# Reading a Helical Minibinder on an Archaeal Adenylyltransferase

The target is nicotinamide-nucleotide adenylyltransferase from Nitrososphaerota, possibly a single domain of the full protein. Enzymes of this family join nicotinamide mononucleotide to the adenylyl part of ATP, making NAD⁺. The binder is a small helical protein of 78 residues.

Every structure and every effect described here was computed by a model, and none has been tested at the bench.

Target sequence: MVFNGAAPPPGALAYDRALLVGRFQPFHRGHLHAIRYALDAADRLLLGIGSSNRSREPENPFTAAERRSMILDSLDVDARRRVAIYDIPDVQNHIRWIGMIRDTLPDFDAVFTNDDVTARLYRREGMPVLPIPFLDRPSLSGTAIRGRMSAGLPWEDLVPAGTARAVRRVAGTG

Starting binder sequence: MKYRLSPEMLQFIRKFVESYEPVLEAYKKNPGSRRKIEVFVRQFRRQLEFMKEMGELDPGFTDDDIDRAREYLRELLE

Predicted complex (target, then binder):
């Protein structure tokens, strides 16, 4: 993009739109923190639900619609206004994945990711790539939370109330 | 009387800055770099508050310690 010399408004954040993709299986307090962290830097957040076409399997128990509900029920009014949620289905490789995102999502000027291949590909395009802080901590991860659910161990303190309600609805049907 | 930042916190701050090194260098090349650095400092404060909320910081880590950590971060970025 050619710089046009216009000054940004006073108090403008660092980016107009940022991309953040996660599986949210389930949506947990680390994910909520990551959203808030990204919204400190960007006016808007494009939030991708990864593996959106996977559900009812051990690593992906919740549908994309259920994960969307967890997220929306967990965000405050300001965040809900600033976050747009998109389904990101699995594809064969990172190049197709990036192409699909370019073709189906609005433009963005920053990416939050800890995936090395994704980061490298976006950096080649001149995209600012920012780390996602601590989403993969062992104690606060989808794997650990799903393990606790399966074992009947306490898990609700690791997720927002909106997630807990959604998980109970799914468990009540099964 | 005043508490210093622990060696563990100093190392965390250095690693936090190192993980952002490519982005921070790009900020310095663009208009509005001071604004972007202040956003980064705000993000750092949010990260510390989250770590405290989740029990990831020493129980004795206070709001004054958070302020000292932010000041140290600003000095590293200047």
């Amino acid at each position: 993009m050619v710089f046009n010399g216009a000054a940004p408004p006073p108090g403008a954040l660092a980016y107009d739109r940022a991309l953040l993709v996660g599986r949210f299986q389930p949506f947990h307090r680390g994910h909520l923190h990551a959203i808030r962290y990204a919204l400190d830097a960007a006016d808007r957040l494009l939030l991708g639900i990864g593996s959106s076409n996977r559900s009812r399997e051990p690593e992906n128990p919740f549908t994309a619609a259920e994960r969307r509900s967890m997220i929306l029920d967990s965000l405050d009014v300001d965040a809900r206004r600033r976050v747009a949620i998109y389904d990101i289905p699995d594809v064969q490789n990172h190049i197709r994945w990036i192409g699909m995102i370019r073709d189906t999502l609005p433009d963005f000027d920053a990416v939050f990711t800890n995936d090395d291949v994704t980061a490298r590909l976006y950096r080649r395009e001149g995209m600012p790539v920012l780390p996602i802080p601590f989403l993969d901590r062992p104690s606060l991860s989808g794997t650990a939370i799903r393990g606790r659910m399966s074992a009947g161990l306490p898990w609700e303190d690791l997720v927002p109330a909106g997630t807990a309600r959604a998980v109970r609805r799914v468990a009540g049907t099964g | 009387m005043k508490y210093r930042l622990s060696p563990e916190m100093l190392q965390f701050i250095r690693k936090f800055v190192e993980s952002y090194e490519p982005v921070l260098e790009a900020y310095k090349k663009n208009p509005g770099s001071r604004r972007k650095i202040e956003v980064f400092v705000r993000q750092f404060r949010r990260q510390l508050e989250f770590m405290k909320e989740m029990g990831e910081l020493d129980p004795g880590f206070t709001d004054d310690d958070i302020d000292r950590a932010r000041e140290y971060l600003r000095e590293l970025l200047e």

## The site and the binder's two contact helices

The target's site combines several surfaces. A helical stretch offers R29, G30, H33, R36, Y37, D40 and A41, which together mix positive charge, negative charge and an aromatic ring. Around it lie loops: G11 to Y15, with small and greasy residues; L130, P131, P133 and F134; and L135 to R137, with L140 nearby.

The binder meets this site mainly with helices 1 and 2. From helix 1, F16 and Y20 lay against the target's Y37, V23 against L130, and Y27 against Y15. From helix 2, V39 sat on A41, Q43 hydrogen-bonded to the backbone of Y37, and R46 formed a salt bridge with D40. Further along, F50 covered R29, H33 and L140, while E53 paired with R29.

Each design below changed one or two residues of the best design so far, called the parent. A design that came out ahead became the next parent; otherwise the parent stayed as it was.

## Around Y37 and the neighboring loops

The first design carried the swap F16H, in helix 1. It was far inferior to the parent by the score. F16 had rested on the target's Y37, and H16 still did, but the surroundings changed: Y20 lost P131, V23 lost L130, and Y27 lost its hydrogen bond to Y15. A likely reason is that histidine is more polar than phenylalanine, and so a weaker greasy partner for an aromatic ring.

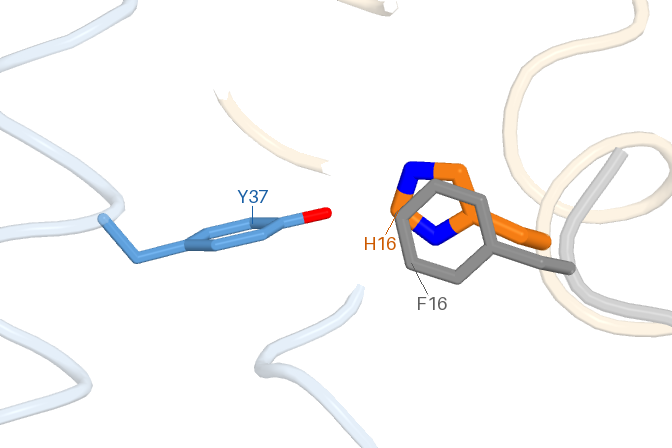
F16H beside the target's Y37, with the old side chain gray, the new one orange and the target residue blue. Here and below, any dashes link polar atoms that lie close in one sampled model; the text follows the consensus of the predictions, so the two can differ.

The next design joined two swaps, P31S/V39L, one in the loop between the helices and one in helix 2. The modelled interface deteriorated, clearly but not drastically. Neither P31 nor S31 had a lasting contact with the target. V39 had sat on the target's A41, whereas L39 turned to L13. Y20 also lost L130 and P131, and Y27 exchanged its hydrogen bond to Y15 for contact with A14. Leucine's extra bulk may fit poorly beside a small alanine, though the pair does not show which swap did the harm.

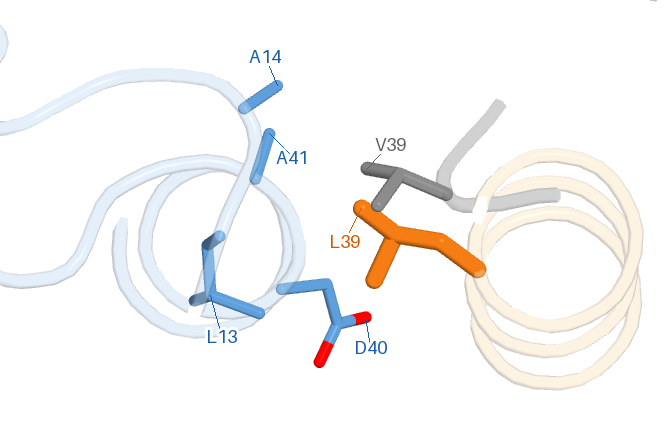
V39L near the target's L13, A14, D40 and A41.

R35E/Q47W followed, with both swaps in helix 2. This design came out behind in the prediction, by a plain margin. R35 had only grazed the target's A12 and L13, and E35 had no steady contact. Q47 had hydrogen-bonded to H33 while resting on P133 and F134; W47 kept H33 and P133 by packing alone. Tryptophan's large ring may be a poor replacement for glutamine's polar group here, but the charge reversal at position 35 could also have contributed.

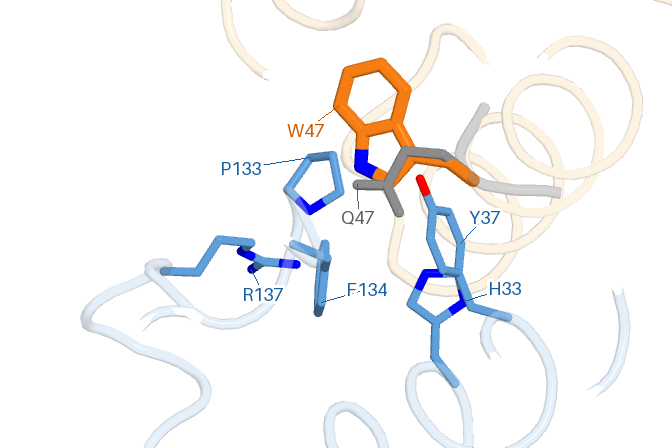
Q47W among the target's H33, Y37, P133, F134 and R137.

## The R29 end of helix 2

F12W/E53W placed a tryptophan in each contact helix. The result was a large predicted loss. Position 12 touched nothing on the target before or after. E53 had formed a salt bridge with the target's R29, while W53 packed on R29 and L140 without any charge pairing. The whole pose also shifted: F50 moved from R29 to G30, M54 let go of R29, and Y27 lost its bond to Y15. Losing a negative charge beside an arginine is a plausible cause, although F12W was not tested separately.

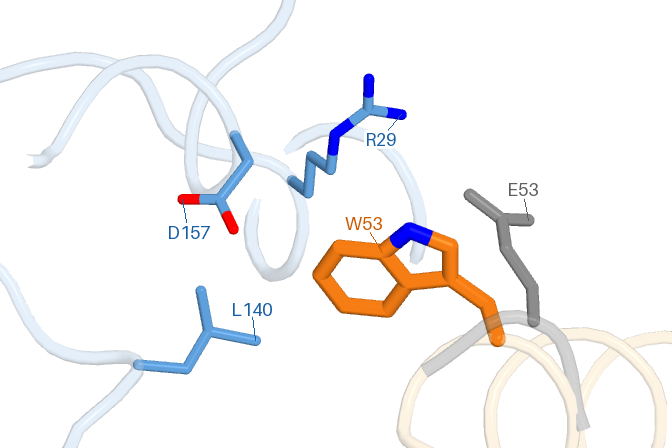
E53W near the target's R29, L140 and D157.

One helix turn or less away, M54Y was the only swap in the next design. It was predicted to be about level with the parent, so it was not carried forward. M54 had packed on the target's R29 and L140; Y54 hydrogen-bonded to R29 and packed on it and on L135. E56 gained a hydrogen bond to the backbone of D136, but F50 lost R29 and E53 lost its salt bridge. The new contacts may roughly have paid for the old ones, since tyrosine offers both a ring and a polar group.

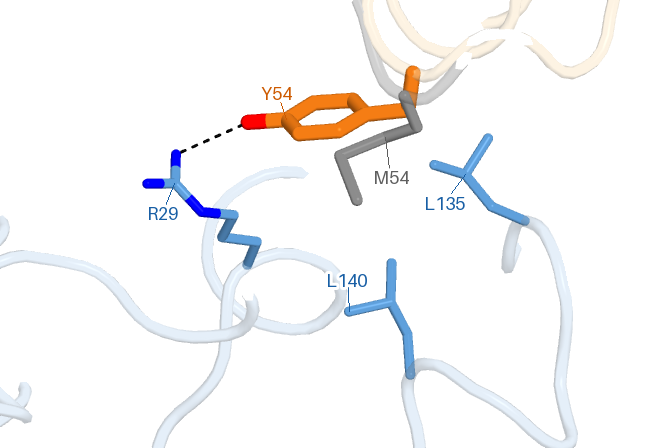
M54Y beside the target's R29, L135 and L140.

M51L, also in helix 2, replaced one greasy side chain with another. It was expected to hurt, to a moderate degree. M51 had only brushed the target's F134, and L51 only brushed R137. Elsewhere F16 gained P133 while Q47 lost it. These small exchanges do not explain the result.

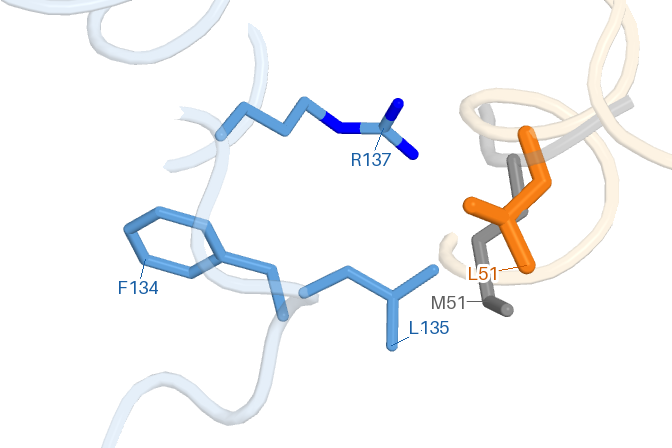
M51L with the target's F134, L135 and R137.

## The small-residue patch at A14 and A41

V39M returned to the middle of helix 2, this time with no companion swap. The prediction was a heavy loss. V39 had touched the target's A41; M39 reached A14 and Y15 as well, and R35 picked up L13. More contact therefore did not mean a better design. A long, flexible methionine may simply be too large for a spot lined with alanines.

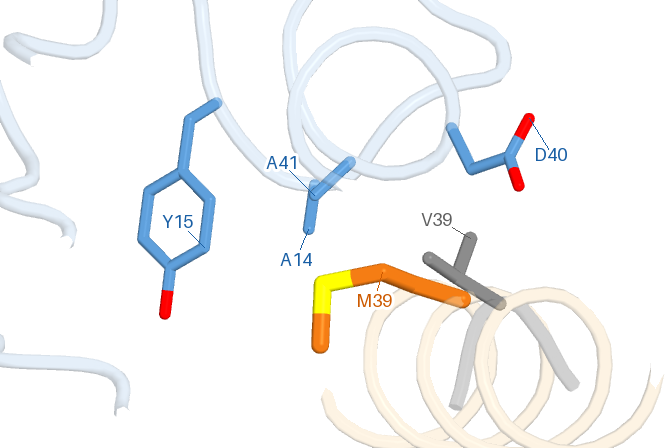
V39M against the target's A14, Y15, D40 and A41.

Y27V/V39H changed helix 1 and helix 2 together. This design fell far behind in the prediction. In the parent, Y27 packed on the target's Y15 and hydrogen-bonded to it, while V39 covered A41. The model could not place the variant reliably, so its new contacts cannot be read. Valine's side chain cannot form a hydrogen bond, and histidine is a polar choice beside alanine; either swap could have been at fault.

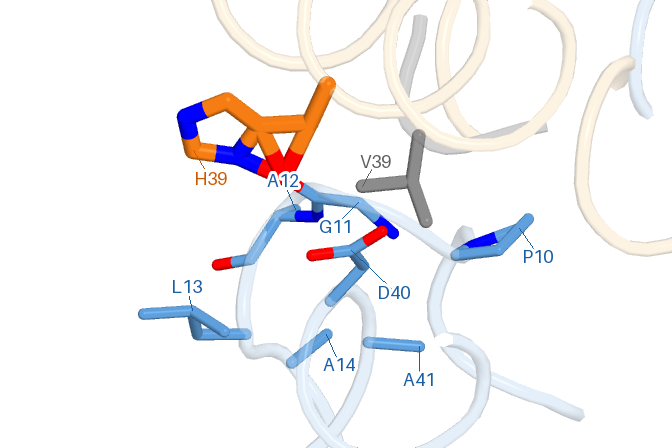
V39H near the target's P10 to A14, D40 and A41.

## Helix 2 across H33, Y37 and D40

Q43K/F50S came next, with both swaps in helix 2. The modelled interface deteriorated badly. Q43 had hydrogen-bonded to the backbone of the target's Y37 and packed on its ring, and F50 had covered R29, H33 and L140. Once again the model settled on no dependable arrangement. Serine is small and polar, so it probably cannot fill the place of a phenylalanine, but the share owed to Q43K remains unknown.

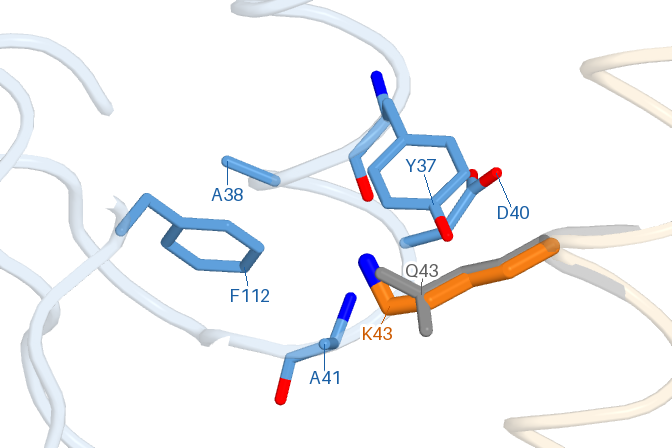
Q43K laid onto the earlier design's pose, near the target's Y37, A38, D40, A41 and F112.

Y27L/R46K paired a swap in helix 1 with one in helix 2. It was far inferior by the score. Y27 had bonded to the target's Y15. R46 had bridged to D40 and packed on H33, R36 and Y37, despite the like charge of R36. The variant's binding pose was too uncertain to interpret. Lysine keeps the positive charge, so lost charge at position 46 cannot be the explanation; leucine's inability to hydrogen-bond through its side chain may matter, but the two swaps were not separated.

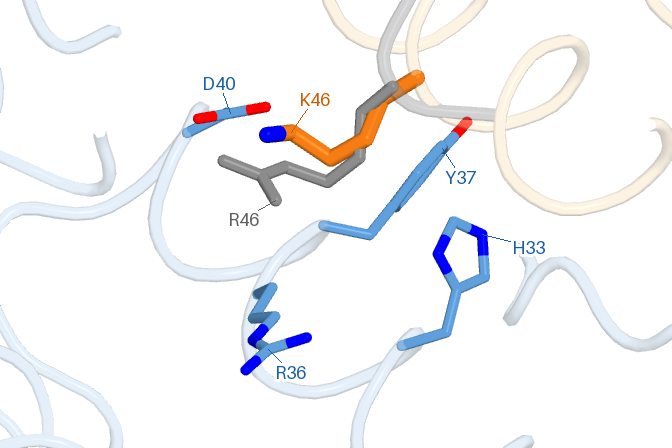
R46K beside the target's H33, R36, Y37 and D40.

F50Q changed that helix 2 phenylalanine alone. A severe predicted loss followed. The parent's ring had lain over the target's R29, H33 and L140, and no trustworthy placement emerged for Q50. Glutamine has some length but is polar, which suggests that this place needs a greasy side chain.

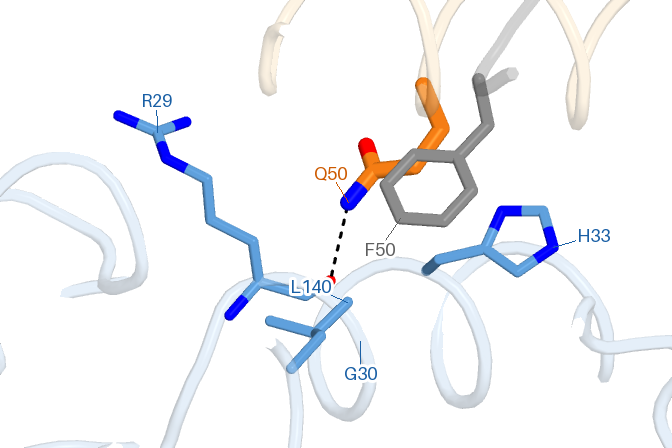
F50Q near the target's R29, G30, H33 and L140.

S19N/F50D altered helix 1 and helix 2. It, too, was expected to hurt greatly. S19 had merely skimmed the target's P131, while F50 held its usual contacts with R29, H33 and L140. The variant's contacts could not be assigned with confidence. Aspartate brings a negative charge near R29, yet that possible attraction evidently did not make up for the lost ring, if F50D was the main cause.

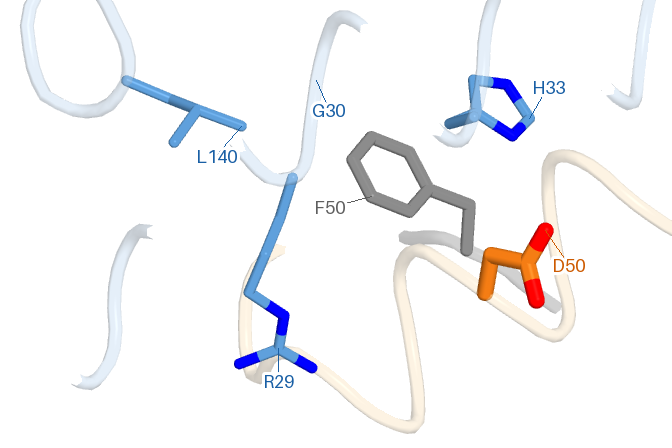
F50D laid onto the earlier design's pose, near the target's R29, G30, H33 and L140.

F50T was again a lone swap in helix 2. By the score it trailed the parent by a wide margin. Here the contacts could be read: F50 had covered the target's R29, H33 and L140, but T50 touched only H33, adding a hydrogen bond to it. Y20 also lost L130, Y27 its bond to Y15, and E53 its salt bridge with R29. Threonine is probably too small to cover what phenylalanine did.

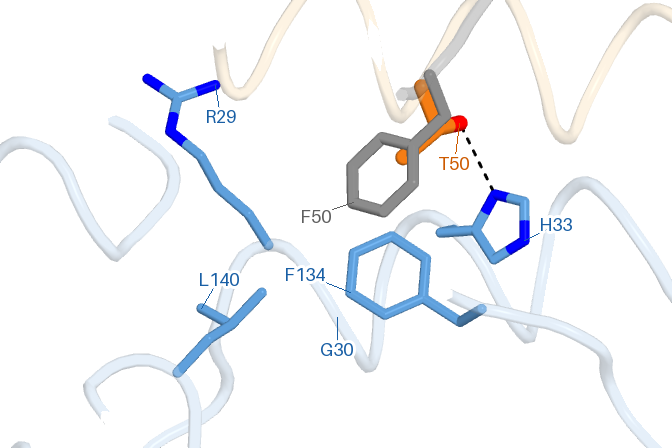
F50T with the target's R29, G30, H33, F134 and L140.

## From R29 to the loop between the helices

E53Y changed the helix 2 glutamate by itself. The outcome was a large loss in the prediction. E53 had formed a salt bridge with the target's R29; Y53 instead hydrogen-bonded to R29 and packed on it. M54 lost R29, while Y20 gained P133 and F50 gained R137. Tyrosine is neutral at ordinary pH, so a hydrogen bond and a ring may not replace a full negative charge here.

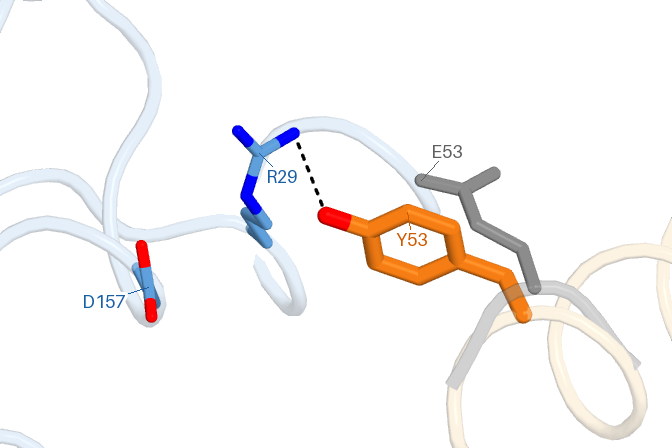
E53Y beside the target's R29 and D157.

G32N changed a glycine in the loop that joins helices 1 and 2. The modelled interface improved, by a clear but not large step, and G32N became part of the parent. Neither G32 nor N32 had a steady contact with the target. The one new contact was F16 on P133, which had also appeared in the weaker R35E/Q47W and M51L designs, so it explains little. Asparagine is less flexible than glycine and may steady the loop, but the contacts cannot confirm this.

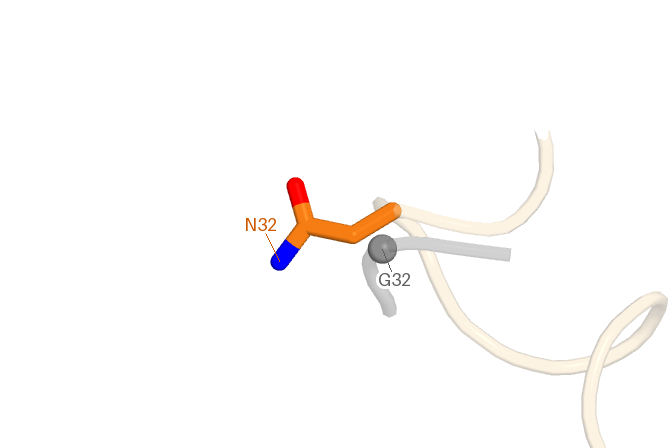
G32N in the binder's loop, where no target residue is close enough to be drawn.

## D40, Y37 and P131

R35S/R46Y removed two arginines from helix 2. This was a steep predicted loss. In the new parent, R35 hydrogen-bonded to the backbone of the target's G11 and A12 and packed on both, while R46 kept its salt bridge with D40. The variant's pose was not reliable enough to show what replaced them. Neither serine nor tyrosine carries a positive charge to pair with D40, which may be part of the reason, though the swaps came together.

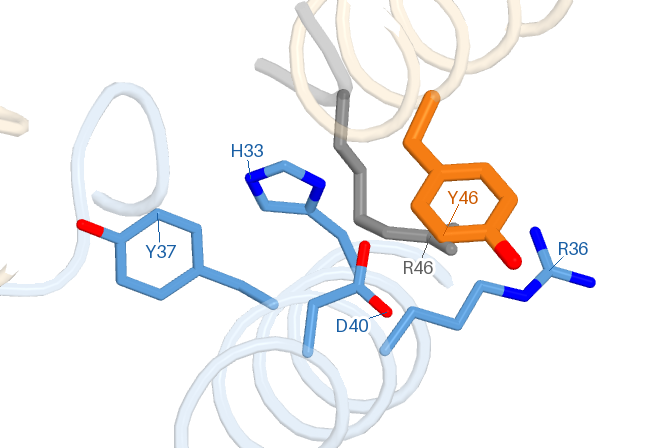
R46Y near the target's H33, R36, Y37 and D40.

Y20H/E75S combined a swap in helix 1 with one in helix 3. This design came out ahead in the prediction, by a clear margin, and both swaps joined G32N in the parent. Y20 had hydrogen-bonded to the target's Y37 and to the backbone of P131, and had packed on Y37, L130 and P131. H20 kept the bond to Y37 and the contact with P131, giving up the rest. R42 gained D40, and F16 lost P133. Position 75 touched nothing on the target in either form. Histidine is smaller yet can still hydrogen-bond, which may suit this spot, but the gain cannot be assigned to either swap.

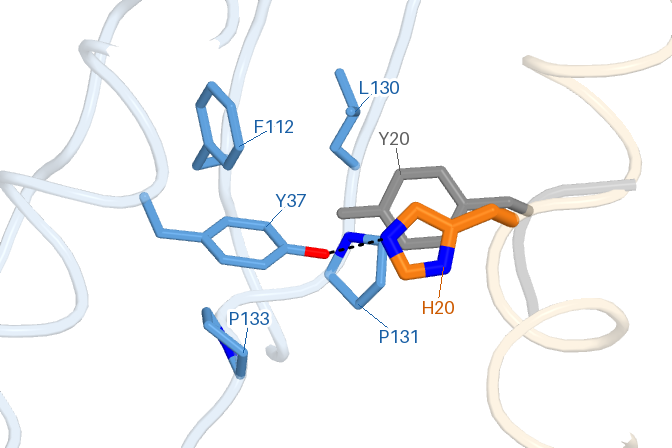
Y20H among the target's Y37, F112, L130, P131 and P133.

F16H then appeared again, on this new parent. It was predicted to be worse, by a plain margin. F16 had packed on the target's Y37, whereas H16 scarcely met it. Q43 gained D40, but Y27 lost its hydrogen bond to Y15. As before, histidine's greater polarity may make it a weaker partner for the ring.

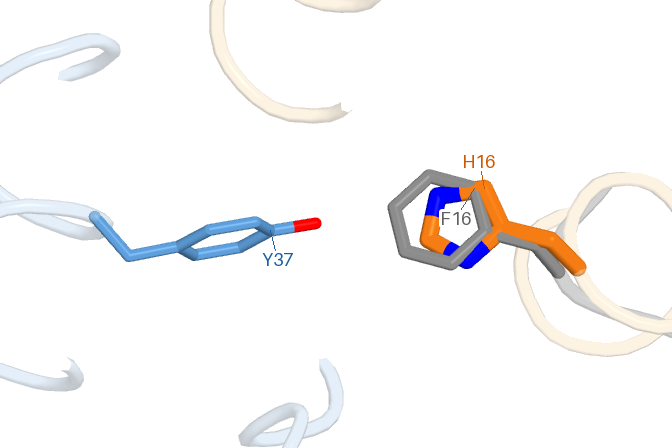
F16H beside the target's Y37, on the later parent.

The best design overall was therefore the starting binder with G32N/Y20H/E75S, and it was predicted to be far better than the start.

Best binder sequence: MKYRLSPEMLQFIRKFVESHEPVLEAYKKNPNSRRKIEVFVRQFRRQLEFMKEMGELDPGFTDDDIDRAREYLRSLLE

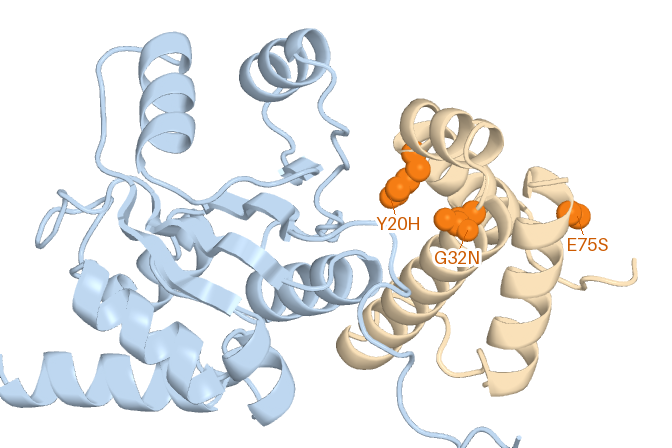
The whole complex, with the target pale blue, the binder pale orange and the side chains that differ from the start shown as orange spheres.

## What this target wants from a binder

The predictions favor a large greasy ring at position 50, over the target's R29 and H33. Serine, threonine, glutamine and aspartate all fared far worse there, and the threonine and glutamine designs had no other swap to blame. Position 16 also favors phenylalanine against Y37, since histidine lost on two different parents.

At position 53, glutamate is favored opposite R29. Tyrosine alone was much worse, and tryptophan lost in company. Still, the M54Y design lost this salt bridge in its model without falling behind, so the bridge is not the whole story. Position 54 itself seems tolerant, accepting methionine or tyrosine about equally.

Position 39 favors compact valine beside A41. Methionine alone was much worse, and leucine and histidine lost alongside other swaps, so extra bulk or polarity is best avoided there.

Other lessons are less certain. Keeping Y27 near Y15, Q43 on the backbone of Y37, Q47 at H33 and R46 at D40 is sensible, but their replacements were only seen in pairs. Histidine at position 20 is promising, though E75S came with it. Finally, G32N is a reminder that a residue far from the target can matter to the prediction, and V39M that more contacts do not guarantee a better design.